# Tuning a nanobody against a DUF982 domain-containing protein

The target is a DUF982 domain-containing protein from the Rhizobium/Agrobacterium group.

Target sequence: MIRDAVVRVSADLNWNEPVSAVSRGLVLVTINGPAEAFDFLSNEWPARQGLIFEDARKAAMDALQGASRPADARSAFITACEDAGCLVRQIASR

Starting nanobody, numbered sequentially along the chain: QVQLQESGGGLVQAGGSLRLSCAASGRTSSIDPYAWFRQTPGKEREFVAAIDVNDGKPLYADSVKGRLTISRGNAKNTVSLQMNVLKPDDTAVYYCAAGRGKHTIRFEYWGQGTQVTVSS

Predicted starting complex, target first:
């Protein structure tokens, strides 16, 4: 049975590379892992909530519950931010 | 208070370049980062780029990947946006903004904007 040891599990789930996005209020937010991604999707999302949004929210929750890898949640979150046009990247030029 | 003044906008042909500049004046000692936003008529303002002037680390909207470069300007409290290989879709009013924070950055100060028009 998955427990709500969320503080310890949340810290272990953080991504090596954070993801930055712009909220509906034009706030630039750095998202460090599935917990922060779930919060951003749930409370700060700047766009329509379609299927890609729902997949990202589910992937973040699944990672928090130990049902998937944190990296899967990161990939789904980036895809949702790309679709919504709110993704921010640090680009290493060639 | 902080005042932001943009310069460098204008008309340019597709494929061309422009360099925008933003100078901050007033109580700038606690302001970081600086950013550029843009807005086309009928659309909401969108993020373009930001830079933390203390460490020089830039961030970019995915949509401007590889074509726009934000940097610290030569003058104190100045940032620049180098815009290369411009497309008609880059036509917008470009706003300089400044805020505070590291993890969550709210942009409290805004310039009046400078028009960039890219003709085909």
């Amino acid at each position: 049975m998955i427990r709500d040891a969320v503080v310890r599990v949340s810290a272990d789930l953080n991504w090596n590379e954070p993801v930055s996005a712009v909220s509906r209020g034009l706030v630039l937010v750095t998202i460090n892992g599935p917990a922060e991604a779930f919060d951003f999707l749930s409370n700060e999302w700047p766009a329509r909530q379609g299927l890609i949004f729902e997949d990202a929210r589910k992937a973040a929750m699944d990672a928090l519950q130990g049902a998937s890898r944190p990296a899967d949640a990161r990939s789904a979150f980036i895809t949702a931010c790309e679709d919504a046009g709110c993704l921010v990247r640090q680009i290493a030029s060639r | 208070q902080v005042q932001l003044q943009e310069s460098g906008g204008g008309l340019v042909q597709a494929g061309g370049s422009l360099r925008l500049s933003c100078a901050a004046s007033g109580r700038t000692s606690s302001i970081d980062p600086y950013a550029w936003f843009r807005q086309t008529p009928g659309k909401e303002r969108e993020f373009v780029a930001a830079i933390d002037v203390n460490d020089g680390k830039p961030l970019y909207a995915d949509s401007v990947k590889g074509r726009l470069t934000i940097s610290r300007g030569n003058a104190k409290n100045t940032v620049s946006l180098q815009m290369n290989v411009l497309k008609p879709d880059d036509t917008a009013v470009y706003y300089c903004a400044a805020g505070r924070g590291k993890h969550t950055i709210r942009f409290e100060y805004w310039g009046q904007g400078t028009q960039v028009t890219v003709s085909s």

Every structure and binding outcome described here comes from computation, not from experiment.

## The CDR3 strand and its CDR2 neighbour

The first mutant makes two changes to the binder: K to I at position 57 in CDR2, and I to V at position 105 in CDR3. K57 has no lasting contact with the target, while I105 rests against target L28 and forms a backbone hydrogen bond with it. The predicted effect is positive, and this mutant becomes the parent, the design on which further changes are made.

I57 now packs against target Q90, and V105 keeps the backbone bond while giving up the packing on L28. The added contact may explain the gain, but the two changes arrive together, so neither can take the credit alone.

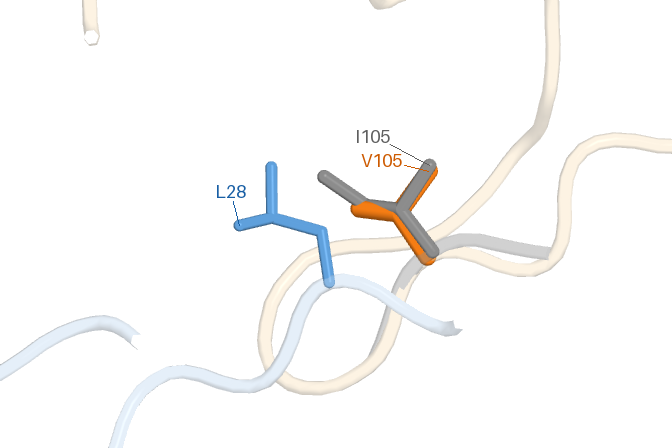
I to V at position 105 beside target L28, with the old side chain in gray, the new one in orange and the target in blue. Only one of the repeated predictions is pictured each time, with dashes for its possible hydrogen bonds; the text follows the consensus of the predictions, so the two can differ.

Next comes R to K at position 106, where the binder's arginine lies against target V27. The predicted effect is neutral, so the parent stays. Lysine makes the same contact, which suggests that either long, positive side chain can serve here.

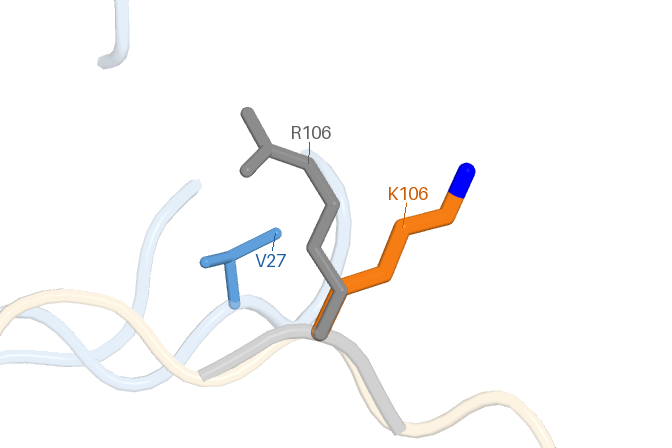
R to K at position 106, with target V27.

Binder V105 holds target L28 through its backbone. Changing V to F at position 105 has a strongly negative predicted effect. No reliable bound arrangement emerges, leaving no new contacts to inspect. An aromatic ring may be too bulky for a place where the two backbones run so close.

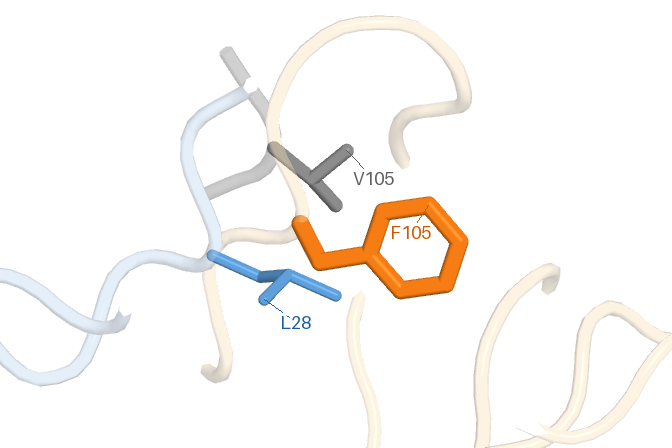
V to F at position 105, with target L28.

V to M at position 105 puts a flexible, unbranched chain at the same backbone link to target L28. Again the predicted effect is strongly negative, and the complex cannot be modelled with confidence. Valine and isoleucine both branch at the beta carbon and favor an extended strand, so shape may matter more here than hydrophobicity alone.

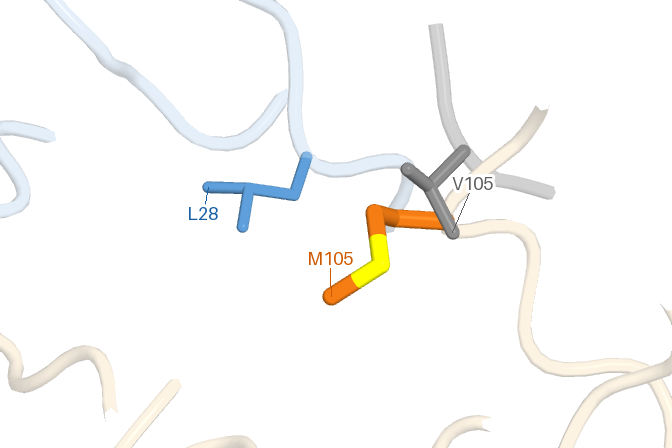
V to M at position 105, beside target L28.

Two residues along, the parent's F107 leans on target L28. F to Y at position 107 adds a hydroxyl to that ring. The predicted effect is negative by a wide margin, with no dependable placement of the binder. One reading is that the hydroxyl finds neither room nor a polar partner in these hydrophobic surroundings.

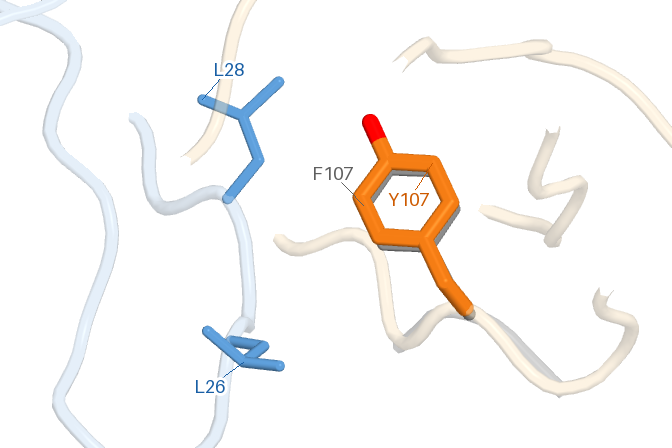
F to Y at position 107, with target L26 and L28.

## CDR3 at target T30, N32 and E36

Binder H103 pairs its backbone with that of target T30. Its side chain hydrogen bonds to the T30 backbone and to target N32 and E36, and it packs against T30 and E36. For H to P at position 103, the predicted effect is strongly negative.

Proline still touches T30 and bonds to it through its own backbone, but the backbone pairing and the links to N32 and E36 disappear. Elsewhere, binder V105 gains packing on target L28, and binder I57 loses target Q90. Proline has neither an amide hydrogen nor a polar side chain, which probably explains why the network unravels.

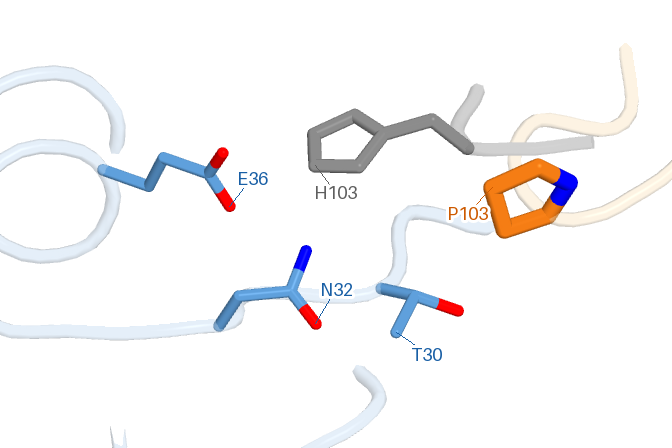
H to P at position 103, with target T30, N32 and E36.

## CDR2 and CDR3 around target L28 and Q90

This mutant combines A to L at position 50 with P to Q at position 58, both in CDR2. In the parent, A50 only grazes target L28, and P58 brushes target R89, Q90 and I91. Together they have a negative predicted effect, and neither is kept.

The new residues remain marginal, with L50 near target L28 and Q58 near target Q90, I91 and R94. In CDR3, H103 gains a bond from its backbone to target T30 but loses its bond to target E36, while V105 gains packing on L28 and F107 loses it. The cost may therefore be indirect, although it cannot be assigned to either change.

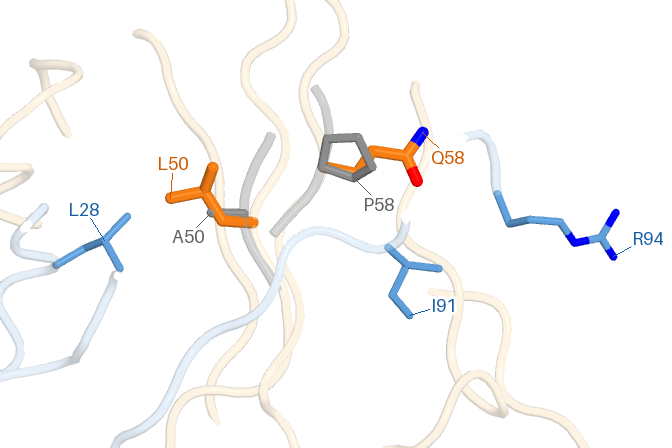
A to L at position 50 and P to Q at position 58, with target L28, I91 and R94.

I to L at position 57 moves the branch point of the binder side chain that packs against target Q90. The predicted effect is neutral, and I57 stays. Leucine only skims Q90, suggesting that close packing here is not essential.

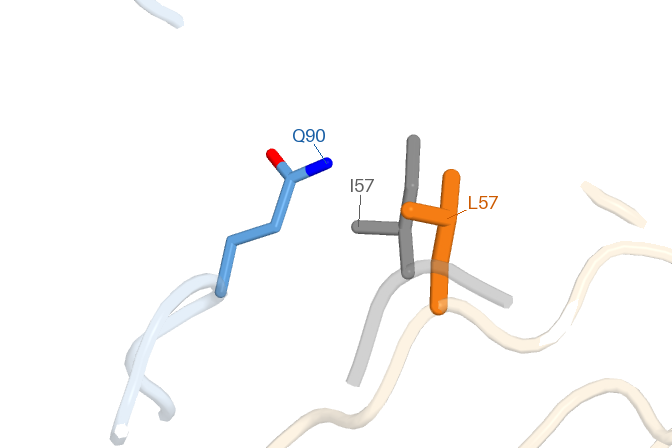
I to L at position 57, with target Q90.

Back in CDR3, F to L at position 107 replaces the ring resting on target L28 with a smaller aliphatic group. A strongly negative predicted effect follows, and the binder has no well-defined position. Hydrophobicity alone seems insufficient, so the ring's size or flat shape probably matters.

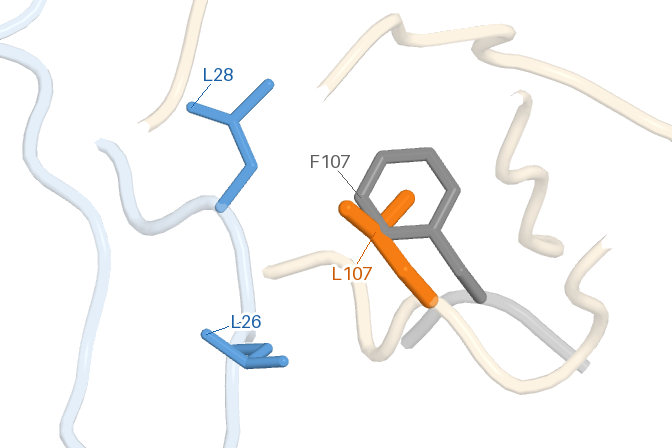
F to L at position 107, beside target L26 and L28.

Binder L59 sits against target L28, V88 and Q90. With L to H at position 59, the predicted effect is neutral, and the parent keeps its leucine. Histidine retains the packing on V88 and Q90, loses L28 and adds a hydrogen bond to Q90. The polar gain may roughly offset the hydrophobic loss.

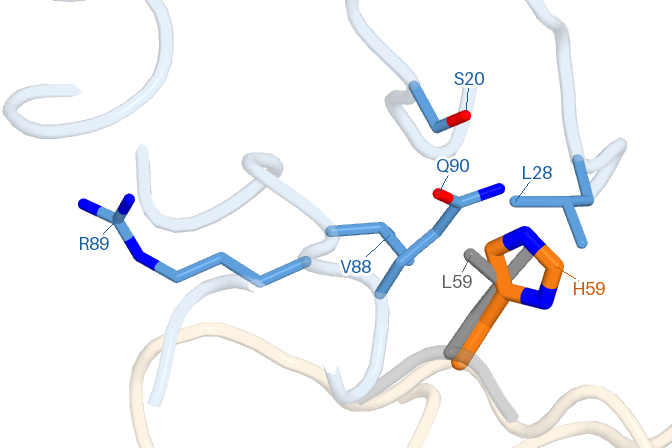
L to H at position 59, with target S20, L28, V88, R89 and Q90.

F to H at position 107 swaps the phenyl ring against target L28 for a smaller, polar ring. Here the predicted effect is strongly negative, and no trustworthy complex is obtained. Flatness is apparently not enough either, perhaps because the ring nitrogens are costly to bury beside a leucine.

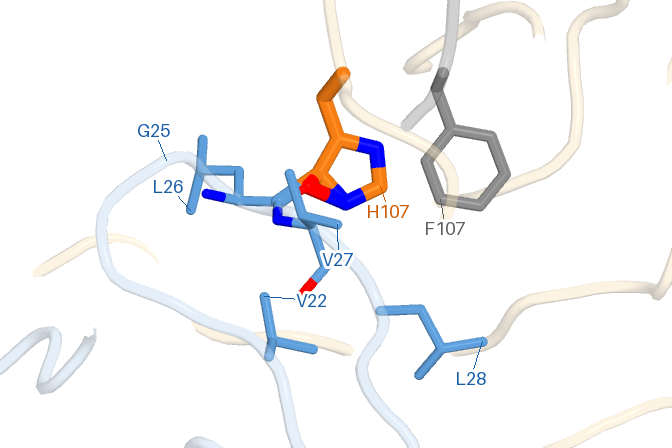
F to H at position 107, with target V22, G25, L26, V27 and L28.

## The loops and the target surface from V27 to E44

H to K at position 103 replaces the binder histidine that hydrogen bonds with target T30, N32 and E36. The predicted effect is positive, making this mutant the new parent.

K103 preserves the backbone pairing, the side-chain bond and the packing with T30. It gives up N32 and forms a salt bridge with E36. A full positive charge on a long chain probably suits that glutamate better, and unlike proline, lysine leaves the backbone free to pair.

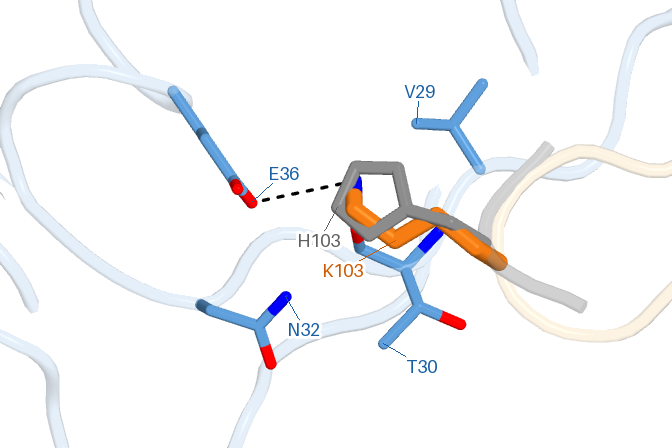
H to K at position 103, with target V29, T30, N32 and E36.

On this parent, F to S at position 107 exchanges the ring that contacts target L28 for a small polar side chain. The predicted effect proves strongly negative, with no credible bound model. Serine probably leaves empty a hydrophobic space that phenylalanine fills.

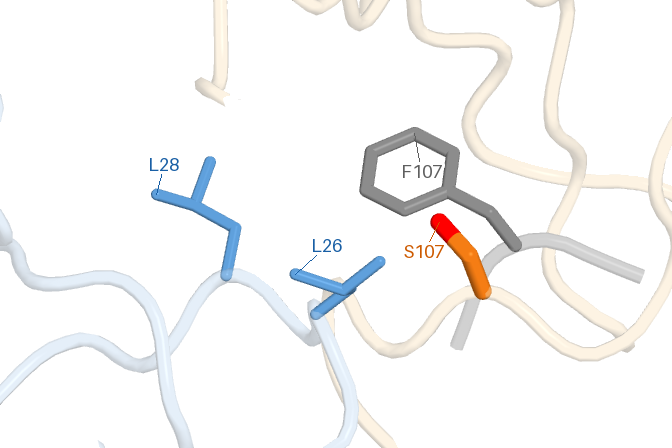
F to S at position 107, with target L26 and L28.

In CDR2, N to D at position 54 adds a negative charge at a residue with no persistent target contact. Its predicted effect is neutral, and the change is not carried forward. Aspartate makes no lasting contact either, so the position probably lies too far away to matter.

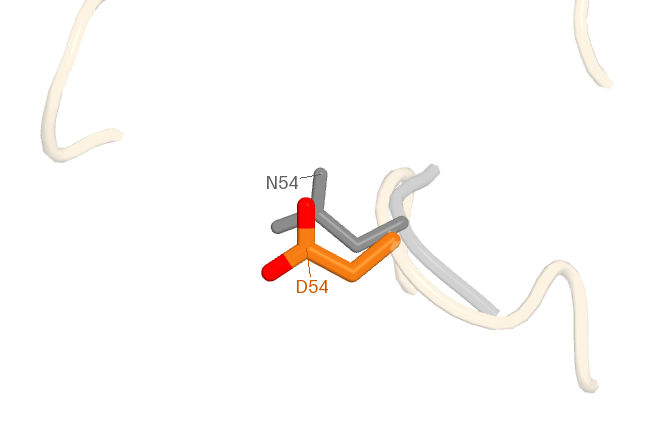
N to D at position 54, with no target residue near enough to be drawn.

V to W at position 105 places the largest side chain where the binder's backbone pairs with target L28. The result is a strongly negative predicted effect. The binder cannot be placed reliably, and as with phenylalanine, crowding is a plausible cause.

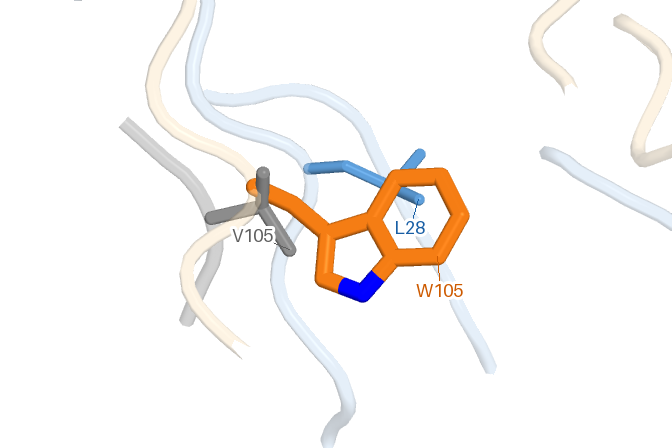
V to W at position 105, with target L28.

V to L at position 105 keeps an aliphatic residue at that backbone bond to target L28. This predicted effect is also strongly negative, and the bound geometry is uncertain. Leucine is the same size as the starting isoleucine, so bulk cannot be the whole explanation. A need for beta branching fits all the residues tried here.

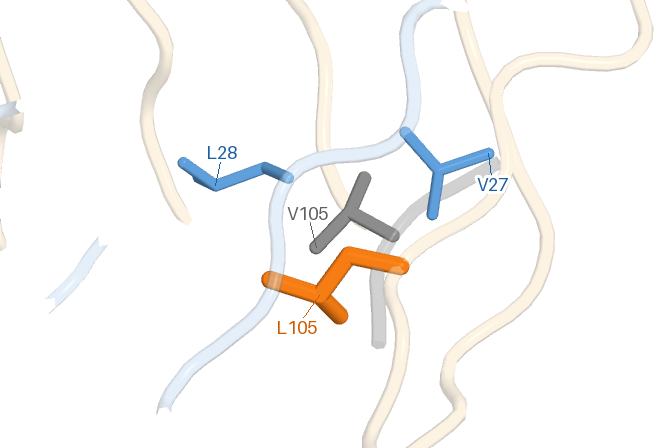
V to L at position 105, with target V27 and L28.

Binder T104 makes only glancing contact with target V27 and L28. For T to R at position 104, the predicted effect is positive, and the change is kept. Arginine packs against target V27 and V29 and forms a salt bridge with target E44. Its length likely does two jobs, covering the valines with its hydrocarbon portion and carrying a charge to a glutamate beyond threonine's reach.

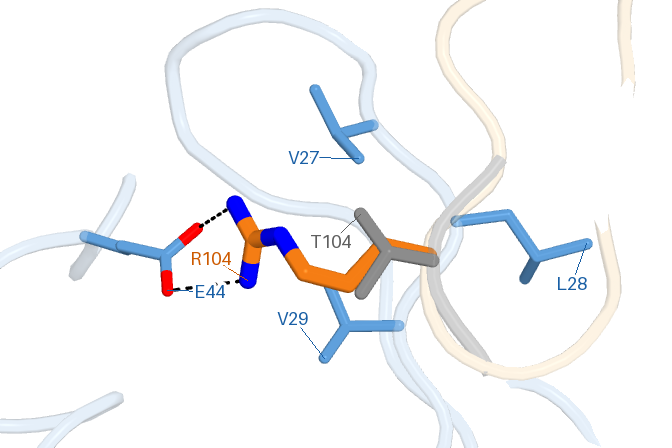
T to R at position 104, with target V27, L28, V29 and E44.

## The whole interface

This last mutant is the best design overall, and its predicted binding is far better than that of the starting nanobody. It carries K to I at position 57, H to K at position 103, T to R at position 104 and I to V at position 105.

Final sequence: QVQLQESGGGLVQAGGSLRLSCAASGRTSSIDPYAWFRQTPGKEREFVAAIDVNDGIPLYADSVKGRLTISRGNAKNTVSLQMNVLKPDDTAVYYCAAGRGKKRVRFEYWGQGTQVTVSS

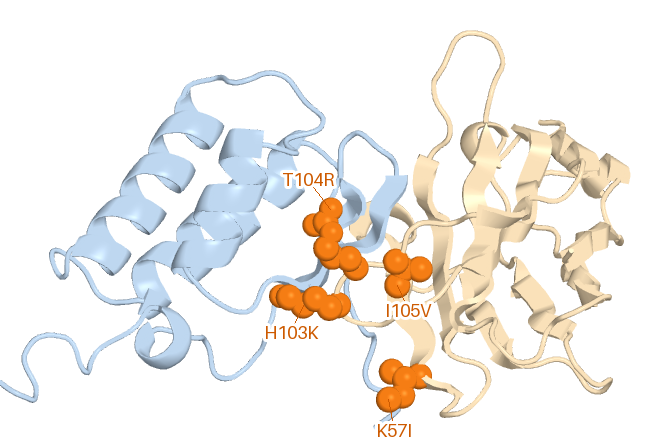
The final complex, with the target in pale blue, the binder in pale orange and the side chains that differ from the start as orange spheres.

The predictions favor a binder whose CDR3 runs along the target's strand, with binder positions 103 and 105 pairing backbone to backbone with target T30 and L28. They also favor long, positive side chains that reach nearby acids: lysine at 103 for target E36, and arginine at 104 for target E44.

CDR2 and the framework complete the modelled interface. Binder I57 and L59 cover target Q90, with L59 also meeting target V88. Among the untested framework residues, Y60 and D62 pair with the backbone of target R89 and L87, F37 and R45 rest on target L26, and F47 meets target V22 and V88. The binder tolerates aspartate at 54, leucine at 57, histidine at 59 and lysine at 106, with no predicted gain.

The predictions are least forgiving in CDR3. They favor a beta-branched hydrophobic residue at 105 and phenylalanine at 107, where even close relatives fare badly. They argue against proline at 103, against leucine, methionine or large rings at 105, and against combining leucine at 50 with glutamine at 58 in CDR2.